# Mutating an antibody Fv against a DUF7716 protein

The target was a DUF7716 domain-containing protein from Actinomycetes.

Target sequence: MEMLLGRVLCTAGELPWTHALFAPPDSRFDDESLPVLVWDVDDVADGATDLPSQASVLGYEYVLGIDDVQSIVANARAQRPGATTADLLLAFQHYLARDAFVVWTR

Starting Fv, numbered sequentially along each chain: VH: QLQLQESGPGLVKPSETLTLTCTVSGGSINNRSDAWVWIRQPPGKGLEWIGHIYYGGRTHYNPSLKSRVTVSVDTSKNQFSLKLNSVAATDTALYYCARLLLTAEGSNLDIWGQGTLVTVSS VL: QSALTQPASVSGSPGQSITISCTGTSSDVGGRKSRSWYQQHPGKAPELMIYKTSKRPSGVSDRFSGSKSGNTASLTISGLQAEDEADYYCSSLGRGQIRVFGGGTKLTVL

Co-folded model of the target and the binder:
Amino acid sequence: MEMLLGRVLCTAGELPWTHALFAPPDSRFDDESLPVLVWDVDDVADGATDLPSQASVLGYEYVLGIDDVQSIVANARAQRPGATTADLLLAFQHYLARDAFVVWTR
Amino acid sequence: QLQLQESGPGLVKPSETLTLTCTVSGGSINNRSDAWVWIRQPPGKGLEWIGHIYYGGRTHYNPSLKSRVTVSVDTSKNQFSLKLNSVAATDTALYYCARLLLTAEGSNLDIWGQGTLVTVSS
Amino acid sequence: QSALTQPASVSGSPGQSITISCTGTSSDVGGRKSRSWYQQHPGKAPELMIYKTSKRPSGVSDRFSGSKSGNTASLTISGLQAEDEADYYCSSLGRGQIRVFGGGTKLTVL
Repeated sequence: MEMLLGRVLCTAGELPWTHALFAPPDSRFDDESLPVLVWDVDDVADGATDLPSQASVLGYEYVLGIDDVQSIVANARAQRPGATTADLLLAFQHYLARDAFVVWTR
Repeated sequence: QLQLQESGPGLVKPSETLTLTCTVSGGSINNRSDAWVWIRQPPGKGLEWIGHIYYGGRTHYNPSLKSRVTVSVDTSKNQFSLKLNSVAATDTALYYCARLLLTAEGSNLDIWGQGTLVTVSS
Repeated sequence: QSALTQPASVSGSPGQSITISCTGTSSDVGGRKSRSWYQQHPGKAPELMIYKTSKRPSGVSDRFSGSKSGNTASLTISGLQAEDEADYYCSSLGRGQIRVFGGGTKLTVL
């Protein structure tokens, strides 16, 4: 399933945790409009068709499991219940860079 | 052509640290689509995932071992390593290294080392 | 105990078909996740036989097939041969991106 990064972050809790996030090589994760792929690399039951043609041509690379994305978003929202898409994007970038959840001092 | 080989001590004393190394040959360890995995098998028992390390250094560990385990990569030596602290008799097992290939076309443990037996005994 | 349940043993005669089941028993394994299957002969490392529930790696005989219905995956071996006698493990993605293994099934060829 092709989505925008901001949409993935805002709806993370609704996504299947068995899926993973893929992005084009050398992607910057500071843009909520980044096109990404949310895909279950292990699920064949969904029709056994090949990747979307964009993913094949662009060489999409693994970023994180959706379980990790869900944890990032849940942690950010626990610190800021009204977290915006921009807030979630910062939490996501911090996690990718630091291998740790962002800590906000309020 | 890609091959994995475990190396390390066969005997470790209780409470000491077990360190194992996996040497990757026939290809580079530094690949965005690969995770490098440690798996163990106690004598006569099943397989247990210990943990793995991803391109860029991200790790995931079995929760039952997480407090004692570290997995690391040395790209200059084309190797990855397992450190398991405070070992006990229950850590006696055959230890495998393996490659987890992670592509959008599927994921699998397609390449395994031959395994190395580690006995924890005084 | 494993979160994936397999029978401890199955047996069959040469030429027959046999099926090994693998059932997810906790929310951490999820019923919609794919299964992979590994064959392990005595004294050898496991070898991948099936991934993504039903796909065969290059070099694996088409006598091996995989399927899944709900929480239960099945490995089917048709035209059973003596060299198929081994331990078989299923595996699935678990929480925290850790993969879990079933307890294993010993296949005996009679």

Every structure and change in binding described here was computed, and none was measured.

## Design 1

With heavy-chain S33->N + heavy-chain N108->T + light-chain R32->Y, predicted engagement with the target intensified greatly. In CDR-H1, S33 had lacked a stable partner, whereas N33 hydrogen-bonded to the backbone of target strand residue Y62. Heavy-chain position 108 made no lasting contact either way, and light-chain Y32 gave up the arginine's glancing contact with target D43.

Elsewhere, heavy-chain S107 traded its hydrogen bond to target D42 for backbone pairing and packing with V41. Light-chain T53 gained a hydrogen bond to target D43, while light-chain K33 left target W17 and T18. The new backbone bonds plausibly helped, but no single mutation could be credited. This design became the parent sequence.

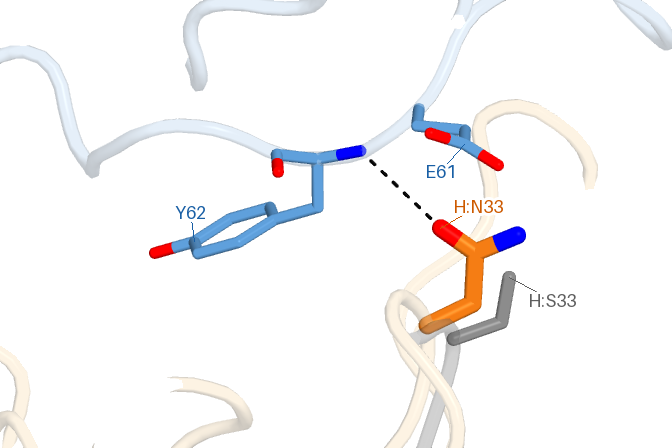
Heavy-chain S33->N beside target E61 and Y62, with the old side chain gray, the new one orange and target residues blue. Only one of the repeated predictions is pictured each time, with dashes for its possible hydrogen bonds; the description keeps to bonds found in a majority of the models.

## Design 2

The binder was modified through heavy-chain T103->F + light-chain G31->M + light-chain R95->G, and its predicted affinity fell steeply. No reliable pose emerged. In the parent sequence, light-chain R95 had rested on target W17 and formed a salt bridge with D67, which glycine could not do. The other two positions had only grazed the target, so added bulk there may also have hurt.

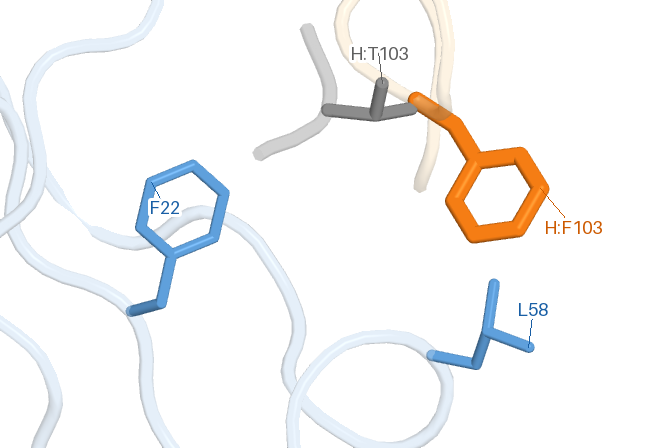
Heavy-chain T103->F, overlaid on the parent pose near target F22 and L58.

## Design 3

With heavy-chain A104->M + light-chain K33->G included, the binder was expected to outbind the parent sequence. In CDR-H3, A104 had touched only target F22. Methionine reached F22, L37 and W39, a hydrophobic patch on the target's strands, and made a backbone hydrogen bond to W39. Light-chain position 33 had no persistent contact before or after, so fuller packing at 104 seemed the likelier cause. Both mutations entered the parent sequence.

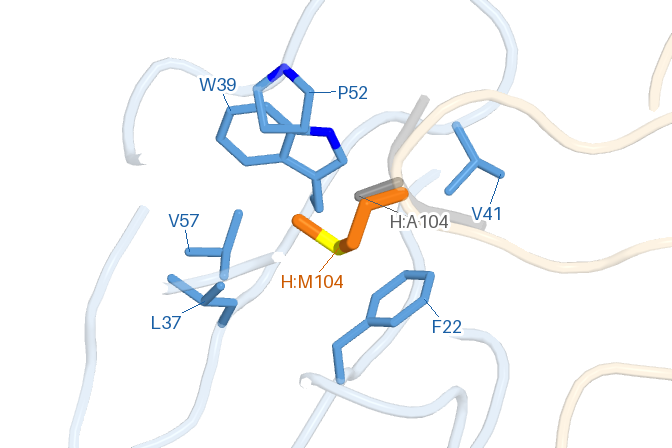
Heavy-chain A104->M among target F22, L37 and W39.

## Design 4

For light-chain L93->A + light-chain Q97->Y, the prediction was a large loss of affinity. The Fv could not be placed with confidence. In CDR-L3, L93 had covered target W17 and T18, while Q97 had brushed several target residues, including Y62 and G65. Lost packing, an ill-fitting ring or both could have been responsible.

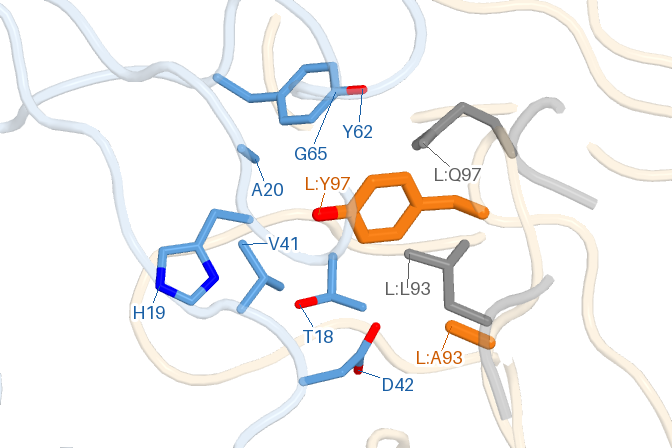
Light-chain L93->A + Q97->Y near target T18, Y62 and G65.

## Design 5

Frankly, the heavy-chain R58->D mutant looked like a long step backward in predicted binding. In CDR-H2, R58 had lain against target L64, Y95 and D99, and the mutant had no trustworthy pose. Aspartate was probably too short to reproduce that packing, and it would have brought negative charge toward target D99.

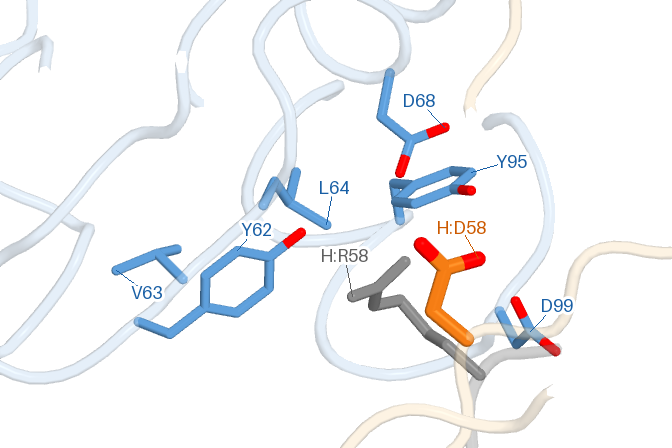
Heavy-chain R58->D, overlaid on the parent pose beside target L64, Y95 and D99.

## Design 6

As a result of heavy-chain M104->G, computed affinity decreased sharply. The binding mode became uncertain. Glycine removed the side chain that had covered target F22, L37 and W39, suggesting that this patch was an anchor, although extra flexibility in CDR-H3 may also have contributed.

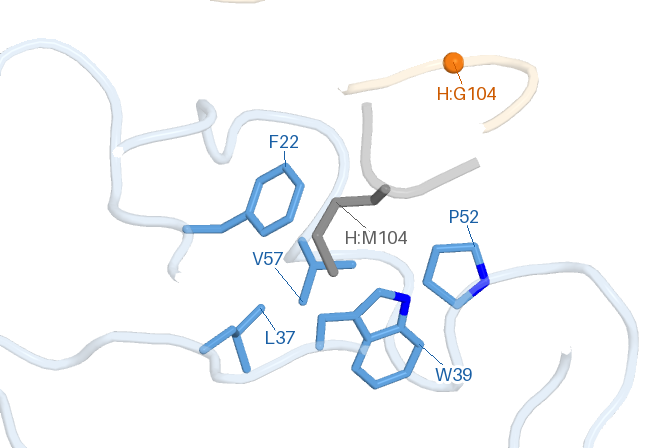
Heavy-chain M104->G, overlaid on the parent pose with target F22, L37 and W39.

## Design 7

The heavy-chain L102->F + heavy-chain M104->L variant's engagement with the target was predicted to fade. F102 lay against target Y62, as leucine had. L104 kept methionine's packing partners and added target P52 and L58, but lost the backbone hydrogen bond to W39. Heavy-chain S107 exchanged packing against target V41 for a hydrogen bond to D42, and light-chain T53 released target D43. These mixed changes did not reveal which mutation was costly.

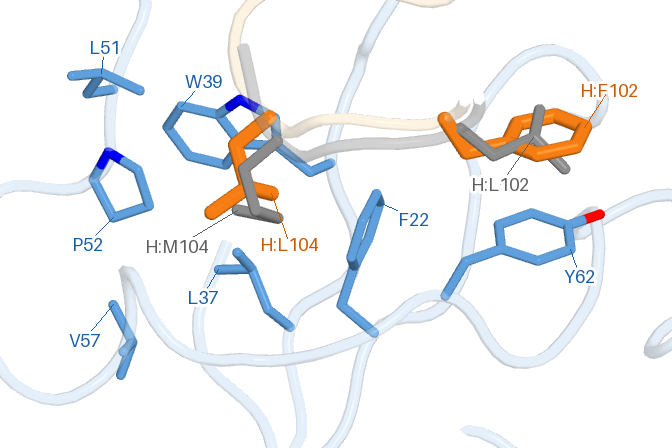
Heavy-chain L102->F + M104->L with target F22, W39, P52 and Y62.

## Design 8

Light-chain R99->K was the only modification, and modelled affinity fell a long way. In CDR-L3, R99 had formed a salt bridge with target loop residue D42, and the lysine variant gave no dependable pose. Since the charge was conserved, the site probably depended on arginine's reach or its ability to donate several hydrogen bonds in one plane.

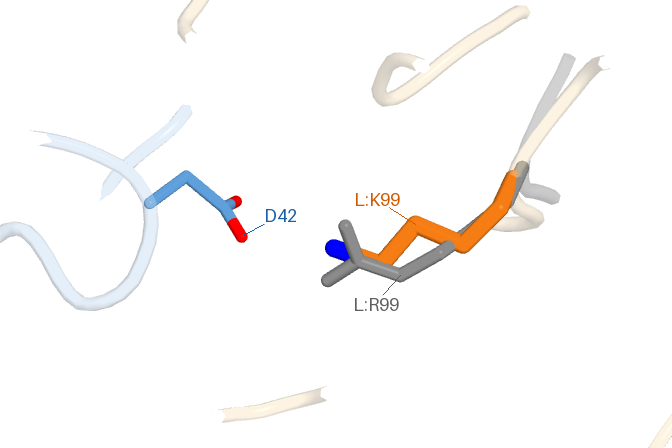
Light-chain R99->K, overlaid on the parent pose beside target D42.

## Design 9

As long as it carried light-chain K52->N, the binder was expected to underperform the parent sequence badly. In CDR-L2, K52 had stretched along the target's acidic loop from V41 to V44. Asparagine managed only packing against target D42 and a hydrogen bond to the V41 backbone. Target D43 also lost its hydrogen bond to light-chain T53 and its salt bridge to light-chain framework residue K68. A short, neutral amide seemed a poor substitute for a long cation here.

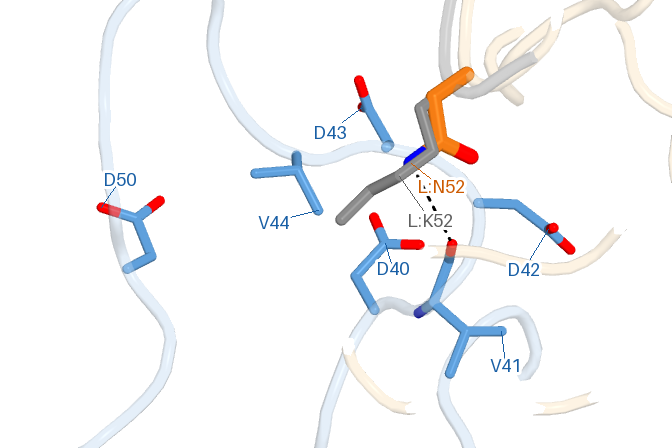
Light-chain K52->N beside target V41, D42, D43 and V44.

## Design 10

For heavy-chain R58->Y + light-chain K55->W + light-chain L93->F, the predicted outcome was a severe loss of affinity. Aromatic rings replaced three side chains already in use: R58 on target L64, Y95 and D99, K55 on target V44, and L93 on target W17 and T18. The rigid rings may have fitted poorly, but without a credible pose the cause could not be located.

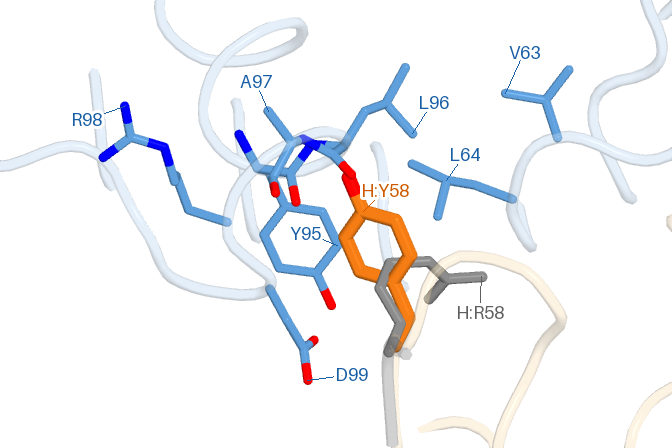
Heavy-chain R58->Y, overlaid on the parent pose near target L64, Y95 and D99.

## Design 11

The light-chain K52->E mutant looked like a major setback in the prediction. No convincing complex was obtained. The mutation reversed the charge of a lysine lying along target V41, D42, D43 and V44, making repulsion a likely explanation. Together with design 9, it suggested that this loop favored a positive neighbor.

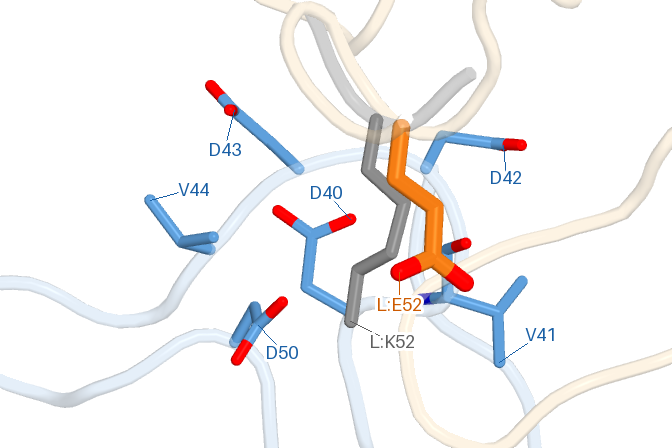
Light-chain K52->E, overlaid on the parent pose near target D40, D42, D43 and D50.

## Design 12

Following light-chain L93->V, predicted affinity decreased greatly. Leucine had sat against target W17 and T18, whereas valine only skimmed W17. Light-chain T53 and K68 also lost their bonds to target D43. Hydrophobicity alone was apparently insufficient, since the shorter side chain could not maintain the packing.

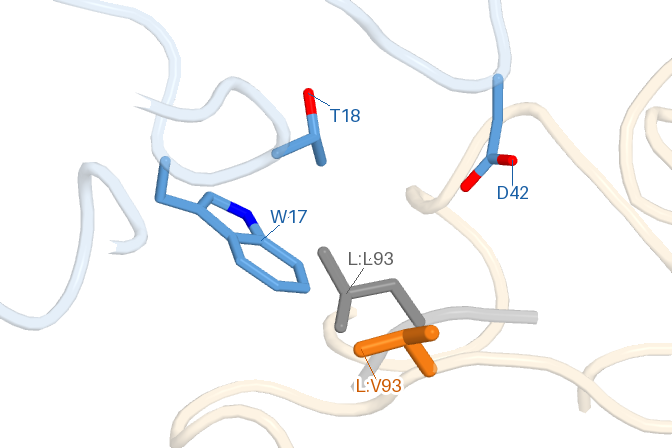
Light-chain L93->V with target W17, T18 and D42.

## Design 13

With heavy-chain L102->F + heavy-chain T108->N, modelled engagement faded markedly. Position 102 still met target Y62, and position 108, back to its starting residue, still had no stable partner. The differences lay elsewhere: heavy-chain S107 gained a hydrogen bond to target D42, but light-chain K52 lost target V41, and light-chain T53 and K68 lost target D43. The altered CDR-H3 may have disturbed the light-chain contacts indirectly.

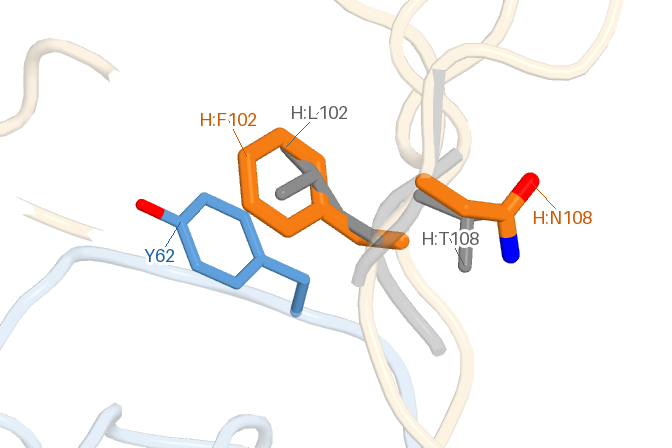
Heavy-chain L102->F + T108->N, shown with target Y62.

## Design 14

The Fv was altered through heavy-chain M104->V + light-chain G96->E + light-chain R99->K, and its computed affinity dropped sharply. The pose shifted. V104 retained target F22 and the backbone bond to W39, but packed against L51 and Y60 in place of L37 and W39. E96 kept the backbone bond to target D67, while K99 paired with target D43 instead of D42. Heavy-chain T59 lost its hydrogen bonds to target D99. Light-chain R99->K had been damaging alone, so the other mutations' share remained unclear.

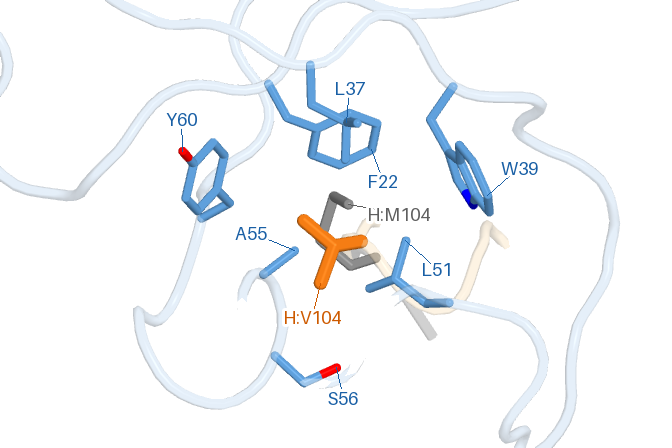
Heavy-chain M104->V among target F22, W39, L51 and Y60.

## Design 15

Carrying heavy-chain S107->G + light-chain R95->H, the binder was predicted to fall far short of the parent sequence. G107 made a backbone hydrogen bond to target D42, replacing serine's backbone pairing and packing with V41. H95 stayed on target W17 but lost the salt bridge to D67, as might be expected of a shorter, mostly neutral side chain. Light-chain K52 and T53 also lost contacts with the acidic loop. Either mutation could have driven the decline.

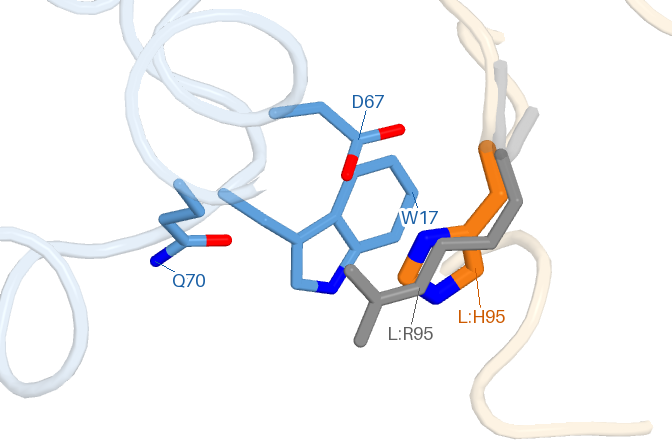
Light-chain R95->H near target W17, D67 and Q70.

## Design 16

For heavy-chain M104->L alone, the predicted outcome was a gain of affinity. Leucine gave up the backbone hydrogen bond to target W39 but extended the packing from F22, L37 and W39 to P52 and L58, suggesting that its branched tip filled the patch better. Heavy-chain E105 picked up target L51, and light-chain K52 gained a salt bridge to target D50 and a hydrogen bond to its backbone.

This design became the parent sequence. Design 7 had differed from it only by heavy-chain L102->F, which identified phenylalanine as the liability in that pair.

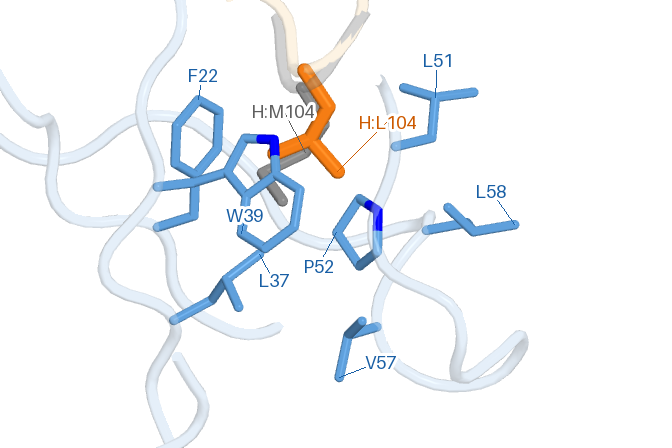
Heavy-chain M104->L among target F22, L37, W39, P52 and L58.

## Design 17

The heavy-chain Y54->F + heavy-chain L100->K + heavy-chain L102->F mutant looked like a large step backward in computed binding. Positions 54 and 102 still contacted target Y62, and position 100 still had no regular partner. Yet the pose moved, separating heavy-chain T59 from target D99 and heavy-chain L104 from target P52. F102 was already suspect, but the lost hydroxyl and the new charge could also have mattered.

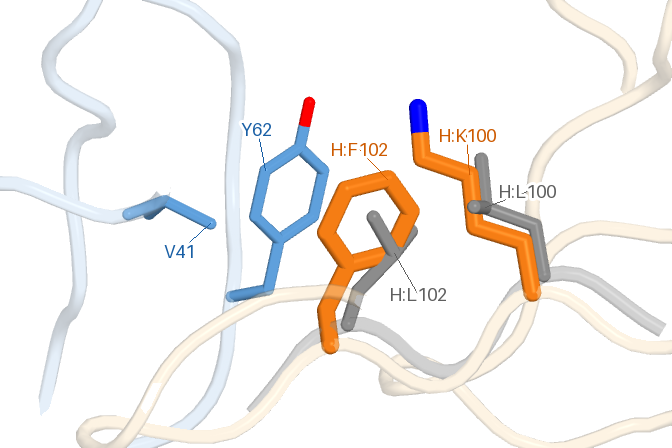
Heavy-chain L100->K + L102->F with target V41 and Y62.

## Design 18

As a result of heavy-chain R58->M + heavy-chain H60->N + light-chain Q97->Y, predicted affinity decreased. The Fv adopted a different pose. M58 touched target P35, abandoning arginine's hydrogen bond to the V63 backbone and its packing against L64, Y95, L96 and D99. N60 lost histidine's hydrogen bond to target D68. Where Q97 had made only light contact, Y97 lay against target E2, P24, P35, L37 and Y60, with hydrogen bonds to P35 and Y60. These new contacts apparently did not repay the loss of the earlier arrangement.

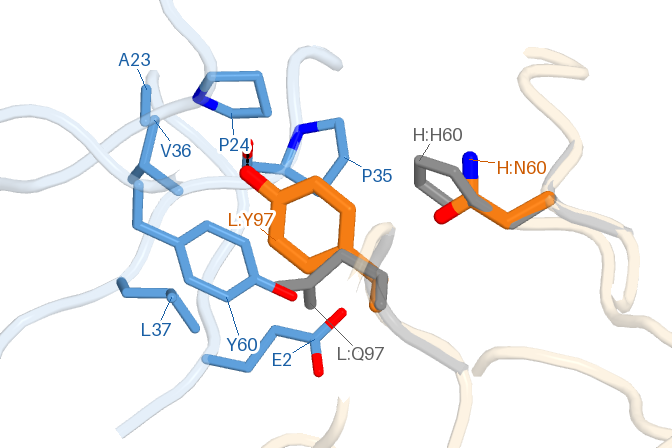
Light-chain Q97->Y + heavy-chain H60->N near target P24, P35 and Y60, with the parent Fv overlaid on the new pose.

## The final design and what the target favored

Design 16 was the best overall, with a confidently modelled interface and far better predicted binding than the start. It carried heavy-chain S33->N + A104->L + N108->T and light-chain R32->Y + K33->G.

Final Fv: VH: QLQLQESGPGLVKPSETLTLTCTVSGGSINNRNDAWVWIRQPPGKGLEWIGHIYYGGRTHYNPSLKSRVTVSVDTSKNQFSLKLNSVAATDTALYYCARLLLTLEGSTLDIWGQGTLVTVSS VL: QSALTQPASVSGSPGQSITISCTGTSSDVGGYGSRSWYQQHPGKAPELMIYKTSKRPSGVSDRFSGSKSGNTASLTISGLQAEDEADYYCSSLGRGQIRVFGGGTKLTVL

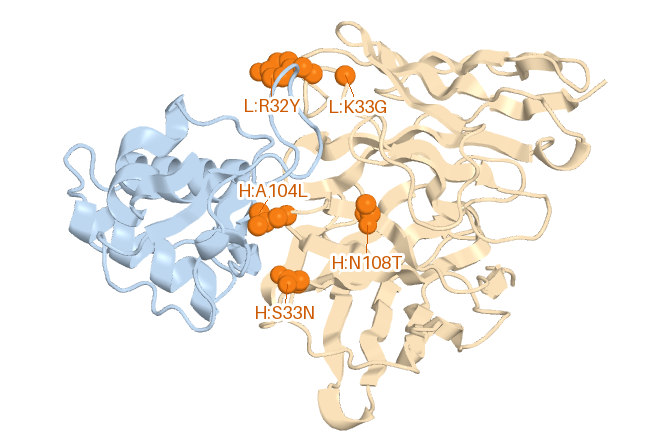
The final complex, with the target pale blue, the binder pale orange and side chains that differ from the start as orange spheres.

The predictions favored a sizeable aliphatic side chain at heavy-chain 104, with leucine the best of those tried against target F22, L37, W39, P52 and L58. Leucine was also preferred at light-chain 93, against target W17 and T18, and at heavy-chain 102, against target Y62.

Around this packing, they favored long, positive side chains facing the target's acids: light-chain K52 along target D42, D43 and D50, light-chain R99 at target D42, and heavy-chain R58 beside target Y95 and D99. Light-chain R95 on target W17, and hydrogen bonds from heavy-chain N33 and S107 to the target backbone, also seemed worth keeping, although none was tested alone.

The predictions argued against shrinking heavy-chain 104 or light-chain 93, putting phenylalanine at heavy-chain 102, or placing acids at heavy-chain 58 or light-chain 52. Even asparagine at light-chain 52 and lysine at light-chain 99 were strongly disfavored, so side-chain length and shape appeared to matter alongside charge.